The target is the transcription elongation factor GreA from bacteria, a protein that helps stalled RNA polymerase resume work. The sequence used here may be one domain of it.

Target sequence: MADDTVYMTEEGLEELKEELHRLRTEERSRIADEIAEARAKGDLSENAEYDAAKEEQGKLEARIAEIEDTIARARVVDESTVDDSKAYILSSVTVENLDSGAEQTYTLVSEQEADVSEGKISVDSPIGEGLLGQEEGDEVEIDVPAGTVHLKIIDISR

The binder is a minibinder, a small helical protein of 84 residues.

Starting binder sequence: MKEELYKLFKKIQKLQNNLFGPPSEIAEEIRKAGKEVLKFVKNKKAREFLKEKIDEAVKNGKGFRKTFRYMKDMVLYAIMKEEQ

The site on the target has two faces. One is helical and highly charged, with Glu19, Arg22, Glu56, Lys59, Arg63 and Glu66. The other combines a short helix, from Glu111 to Ser117, with strands and loops that offer nonpolar surface at Ile121, Pro126, Ile127, Pro145, Ala146 and Val149. In the starting model, binder helix 1 lies along the short helix, binder helix 4 covers much of the nonpolar surface, and the loop after helix 1 approaches the charged helices. All structures and outcomes here are computed by a prediction model; no assay has measured any of them. Each design below is compared with the reference, the best design so far.

The first design carries K10R in helix 1 and K72E in helix 4. It is predicted to destabilize the complex strongly, so the reference stays as it was. In the reference, binder Lys10 forms a salt bridge with target Asp115, and binder Lys72 sits at the edge of target Glu111 and Ala114. With both substitutions the model finds no reliable placement for the binder. Arg10 keeps its positive charge, but Glu72 brings a negative charge near Glu111, which may repel it. The pair is not separated, so this remains a suspicion.

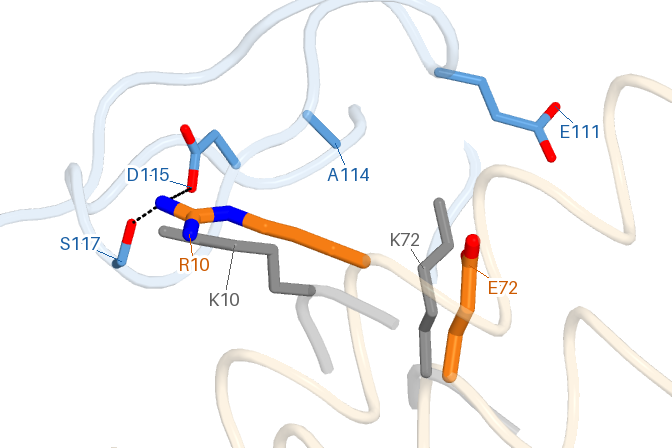
Close-up of K10R and K72E, with the old side chains in gray, the new ones in orange and target residues Glu111, Ala114, Asp115 and Ser117 in blue. In every panel, a dashed line is a polar contact in that particular model; the text counts only contacts that most of the models share.

The next design pairs K10E with N43D, the latter in a loop. The predicted effect is neutral, and the reference is kept. Glu10 loses the salt bridge to target Asp115, and Asp43 loses a marginal contact with target Pro145 and Ala146. Binder Met80 gains target Tyr106, while Leu76 lets go of Ile121. Reversing a charge beside an aspartate would be expected to cost something, so the salt bridge probably contributes little to this prediction.

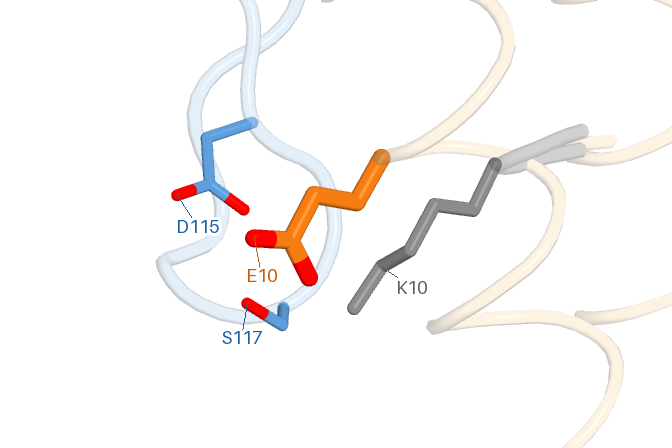
Close-up of K10E near target residues Asp115 and Ser117.

Y6D in helix 1 is combined with K81T in helix 4. Together they are predicted to be harmless, with no real gain, and the reference does not change. Tyr6 touches target Val116 and Ser117; the smaller Asp6 keeps only Ser117. Residue 81 has no steady contact either way. Elsewhere, binder Lys72 forms a salt bridge with target Glu111 and Met80 reaches Tyr106, which may offset the lost contact.

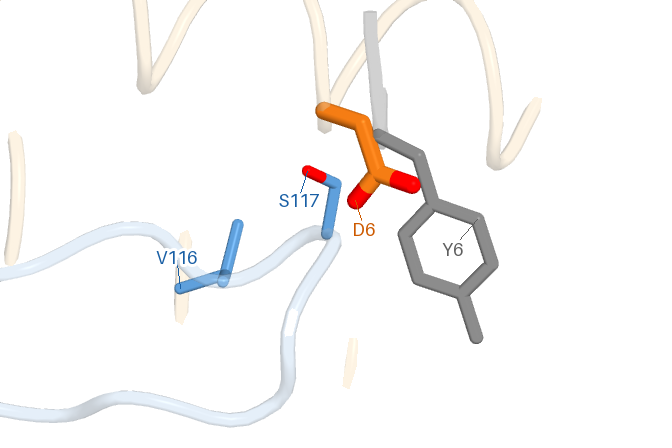
Close-up of Y6D beside target residues Val116 and Ser117.

F20S and G21K fall together in the loop after helix 1. This design is predicted to stabilize the complex, and it becomes the new reference. Phe20 had rested against target Arg63. Ser20 instead hydrogen-bonds to target Arg22, and the backbone of Lys21 hydrogen-bonds to Arg63. The backbones of binder Val58 and Gly63 also gain hydrogen bonds, to target Lys59 and Glu66. A small polar side chain plausibly suits this charged surface better than a large aromatic one, though the two substitutions are not tested apart.

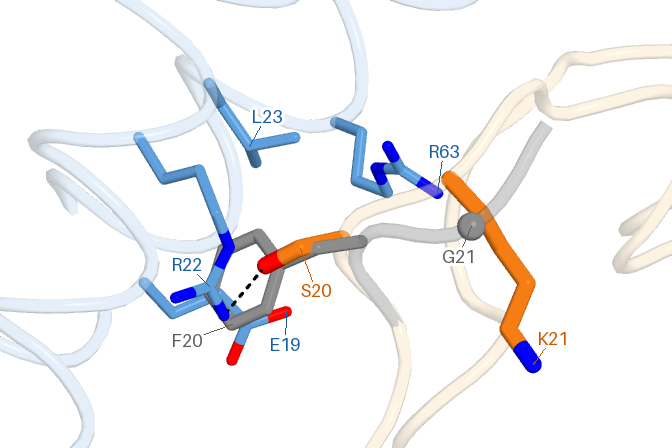
Close-up of F20S and G21K near target residues Glu19, Arg22, Leu23 and Arg63, with the old binder laid onto the new pose.

From this reference, the next design changes two loop residues, L19T and K62W. It is inferior by the score, and the reference stands. Thr19 keeps the backbone hydrogen bond to target Arg63. Trp62 touches target Ala62, Arg63 and Glu66, one residue more than Lys62 did, so extra contact does not bring a better prediction. One likely reason is that tryptophan lacks the positive charge that lysine can offer Glu66.

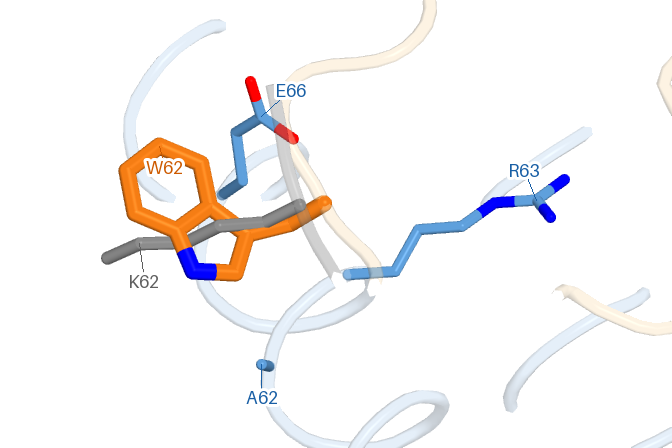
Close-up of K62W against target residues Ala62, Arg63 and Glu66.

D73F and Y77M both alter helix 4 where it faces the nonpolar surface. They are predicted to be very harmful, and the reference is retained. Asp73 contacts target Pro126, Ile127 and Val144; Tyr77 covers Val144, Ala146, Gly147 and Val149. With both replaced, no trustworthy pose remains. Phenylalanine removes a charge and methionine removes an aromatic ring, and either loss could matter.

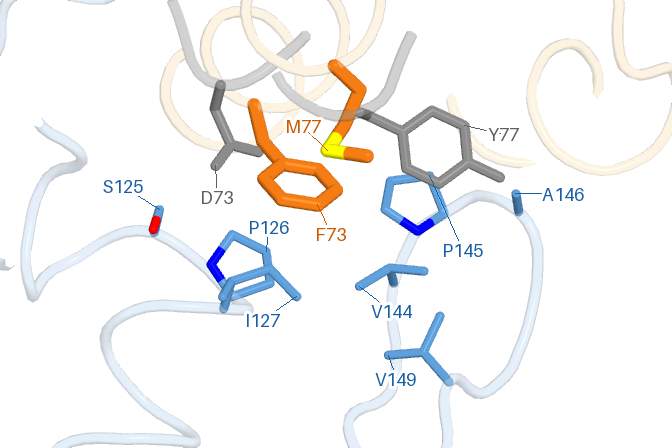
Close-up of D73F and Y77M among target residues Ser125, Pro126, Ile127, Val144, Pro145, Ala146 and Val149.

F49M in helix 3 is joined by G61A in a loop. The modelled interaction gets much weaker, and the reference is unchanged. Phe49 rests on target Pro145, a contact Met49 does not keep, while residue 61 goes from marginal contact to none. The whole binder shifts: binder Tyr70 and Asp73 move onto Pro145, but Asn17 loses its packing on Gln112 and Ser20 loses Arg22. Methionine lacks the flat ring that often pairs well with proline, though Ala61 may share the blame.

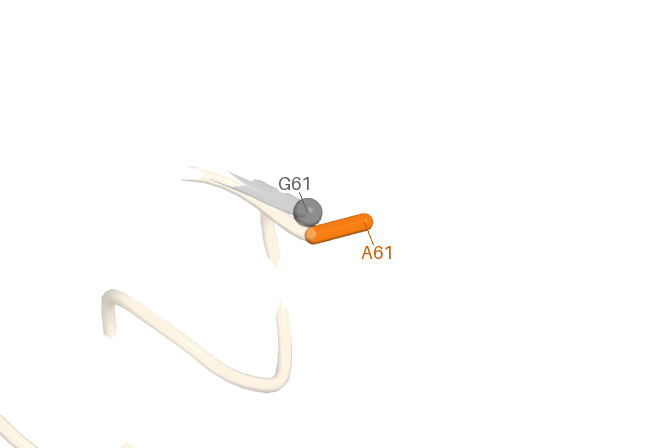
Close-up of G61A, with the old binder laid onto the new pose and no target residue close enough to be drawn.

K10N in helix 1 comes with L76Y in helix 4. The predicted effect is strongly negative, and the reference remains. Lys10 pairs with target Asp115, and Leu76 packs against target Ile127; the altered binder has no dependable pose. Since K10E, in its own pairing, did no harm, losing the charge at residue 10 seems an incomplete explanation. The larger, more polar tyrosine may fit poorly against isoleucine, but no design isolates it.

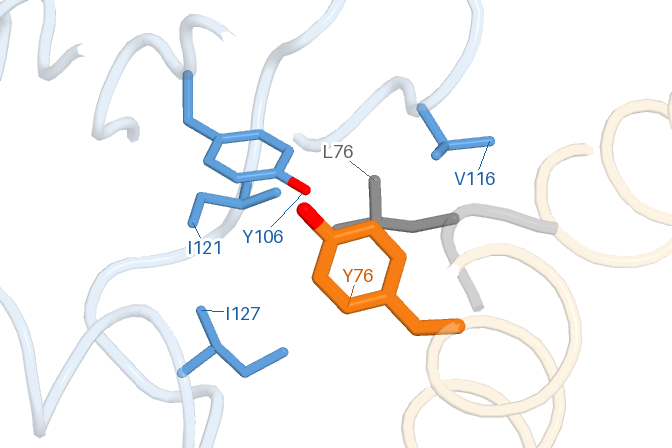
Close-up of L76Y near target residues Tyr106, Val116, Ile121 and Ile127.

Next come R65K in helix 4 and E83R near the binder's end. By the score, this design is level with the reference, which is kept. Arg65 forms a salt bridge with target Glu19 and touches Glu111; Lys65 forms its salt bridge with Glu111 instead. Arg83 loses a slight contact with target Ala102 and Gln104. The conserved positive charge at residue 65 probably explains why so little changes.

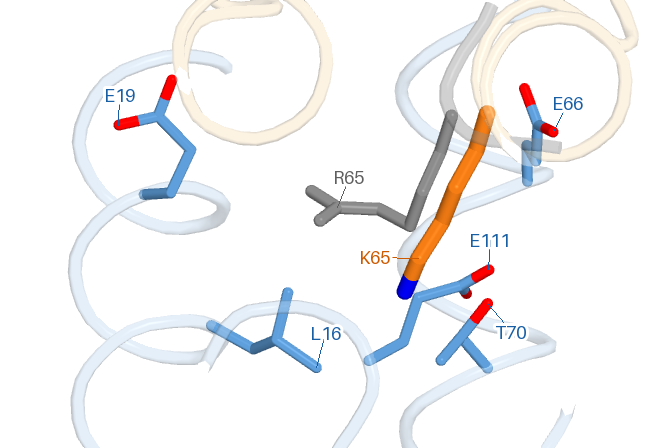
Close-up of R65K near target residues Leu16, Glu19, Glu66, Thr70 and Glu111.

K59H in helix 3 and D73N in helix 4 form another pair. They are predicted to destabilize the complex strongly, and the reference holds. Binder Lys59 only grazes target Lys59, whereas Asp73 sits against target Pro126, Ile127 and Val144. No reliable pose survives. Asparagine is close to aspartate in size but uncharged, so the lost charge may matter; the mostly nonpolar contacts do not show why.

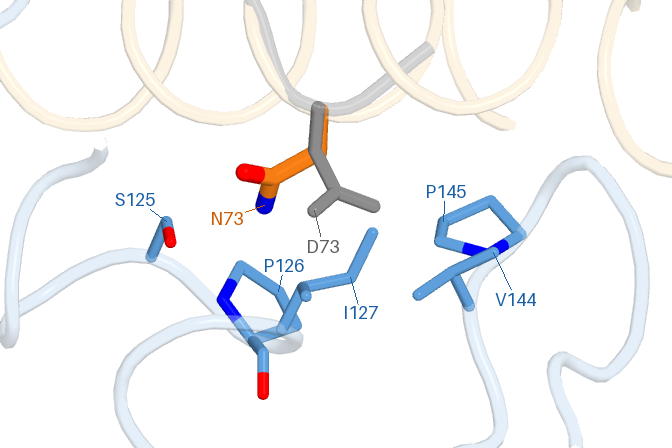
Close-up of D73N near target residues Ser125, Pro126, Ile127, Val144 and Pro145, with the variant laid onto the earlier design's pose.

N17K in helix 1 is tried with K21G in the following loop. This design is predicted to be harmful, and the reference is not replaced. The Asn17 side chain hydrogen-bonds to the backbone of target Gln112; Lys17 loses that bond and hardly meets the residue. Gly21 also gives up the backbone bond to target Arg63. The pose shifts, Ser20 leaves Arg22, and binder Glu25 ends up near target Glu55, where like charges should repel.

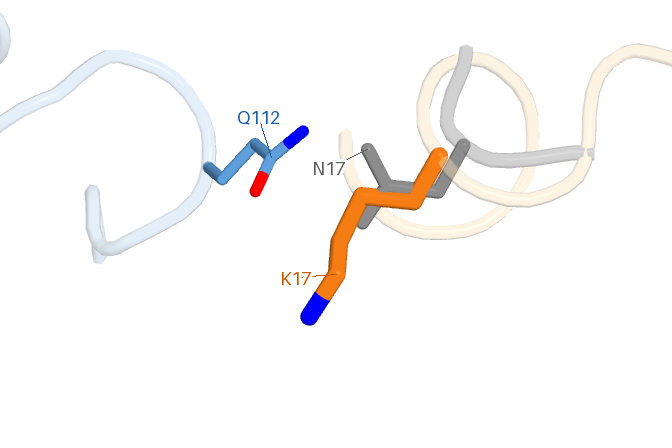
Close-up of N17K near target residue Gln112, with the old binder laid onto the new pose.

Y6E in helix 1 is paired with R69L in helix 4. The design is superior by the score and becomes the reference. Glu6 retains contact with target Val116 and Ser117. Leu69 gives up a salt bridge with target Glu111 but still touches Asp124 and Ser125. Nearby, binder Tyr70 gains Pro145, Met74 gains Ala146 and Leu76 gains Tyr106, while Tyr77 loses Val144. This added nonpolar contact may outweigh the lost salt bridge.

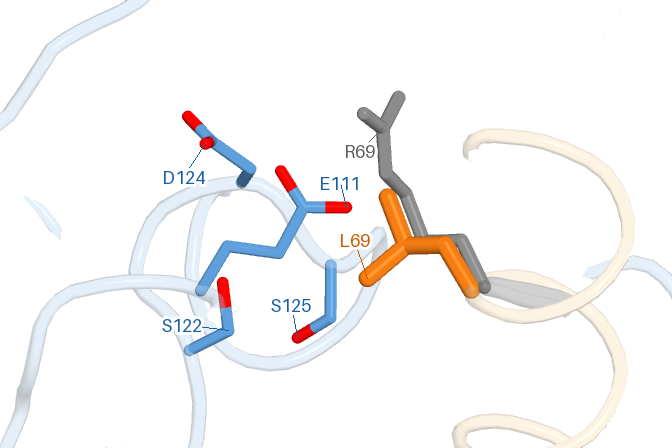
Close-up of R69L near target residues Glu111, Ser122, Asp124 and Ser125.

R65F and Y77H again touch two helix 4 positions. The modelled interaction becomes far weaker, and the reference stays. Phe65 still meets target Glu111 but cannot form the salt bridge that Arg65 makes. His77 keeps only target Ala146, losing Gly147 and Val149. The smaller, more polar histidine probably covers this nonpolar patch less well, but the two losses cannot be weighed separately.

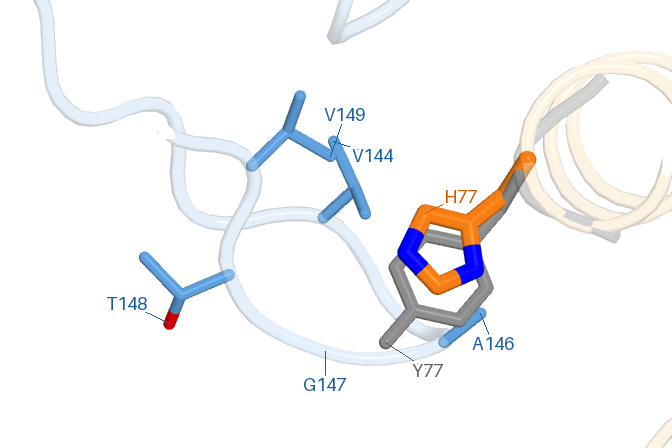
Close-up of Y77H near target residues Val144, Ala146, Gly147, Thr148 and Val149.

N60T in helix 3 is combined with K72Q in helix 4. The predicted effect is positive, and this design is the new reference. Both positions lie at the margin: Thr60 lightly meets target Lys59 and Ala62, and Gln72 stays near Ala114 but no longer near Glu111. The backbone of binder Leu19 regains a hydrogen bond to Arg63, while Gln16 loses one to Glu111. These small exchanges do not clearly explain the improvement.

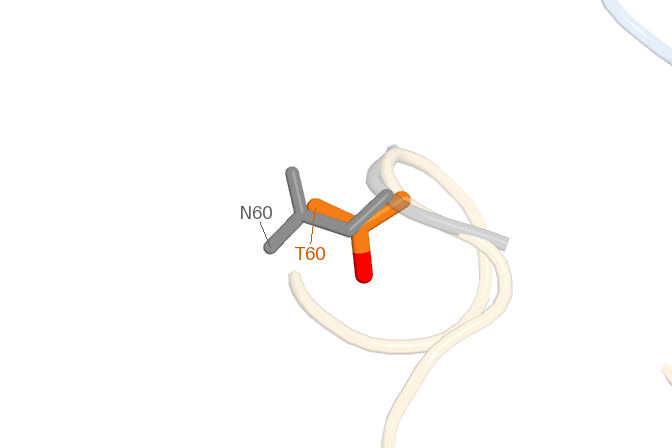
Close-up of N60T, where no target residue is close enough to be drawn.

P23I and S24K sit side by side at the start of helix 2. They are predicted to be helpful, and the design carrying them becomes the reference. Ile23 keeps the contacts Pro23 made with target Glu56 and Lys59, and Lys24 has no steady partner. Elsewhere, binder Gln16 recovers its hydrogen bond to Glu111, Ser20 reaches Glu19 and Glu83 meets Gln104, while Met74 leaves Pro145. Isoleucine is nonpolar like proline, which fits the preserved contact, but the source of the gain is unclear.

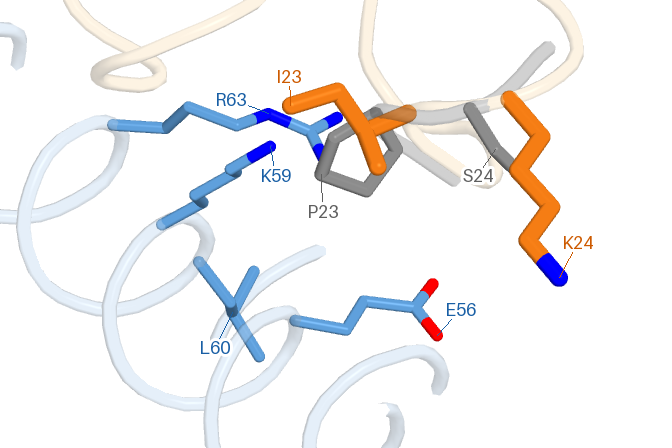
Close-up of P23I and S24K near target residues Glu56, Lys59, Leu60 and Arg63.

The overall best is this reference, which carries Y6E, F20S, G21K, P23I, S24K, N60T, R69L and K72Q. It is predicted to be far superior to the starting design, with a confidently modelled interface.

Final binder sequence: MKEELEKLFKKIQKLQNNLSKPIKEIAEEIRKAGKEVLKFVKNKKAREFLKEKIDEAVKTGKGFRKTFLYMQDMVLYAIMKEEQ

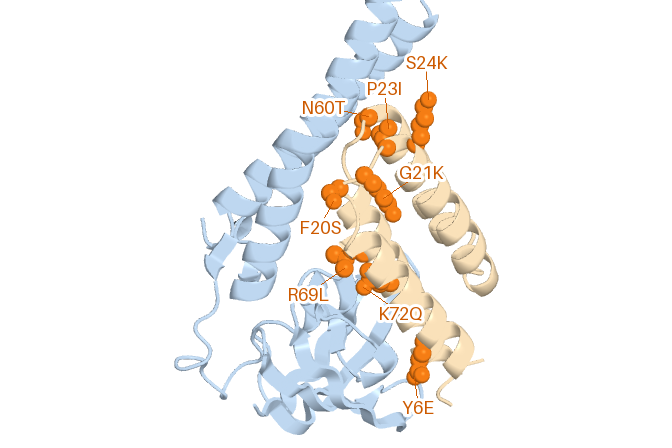
The whole final complex, with the target in pale blue, the binder in pale orange and the side chains that differ from the start as orange spheres.

What does this target want from a binder? The predictions favor a helix 4 that meets the nonpolar surface with Leu76 and Tyr77, and keeps Asp73 beside Pro126 and Ile127. Every design that alters one of these three fares much worse, though always with a second substitution present. Phe49 against Pro145 appears valuable on similar, equally confounded evidence. At residue 65 a positive charge is favored: lysine serves about as well as arginine, while the design with phenylalanine does badly.

Along the short target helix, the predictions favor Asn17, whose side chain reaches the backbone of Gln112. Residue 6 is tolerant, since tyrosine, aspartate and glutamate all appear in designs that hold up. The salt bridge from Lys10 looks dispensable, given the neutral result with glutamate. Near the charged helices, small polar Ser20 with Lys21 is favored over Phe20 with Gly21, and Lys62 looks safer than tryptophan.

The things to avoid are polar or poorly shaped replacements on the nonpolar face, loss of the positive charge at residue 65, and, more tentatively, a negative charge at residue 72, where glutamine is accepted. A large side chain that adds contact is not thereby an improvement.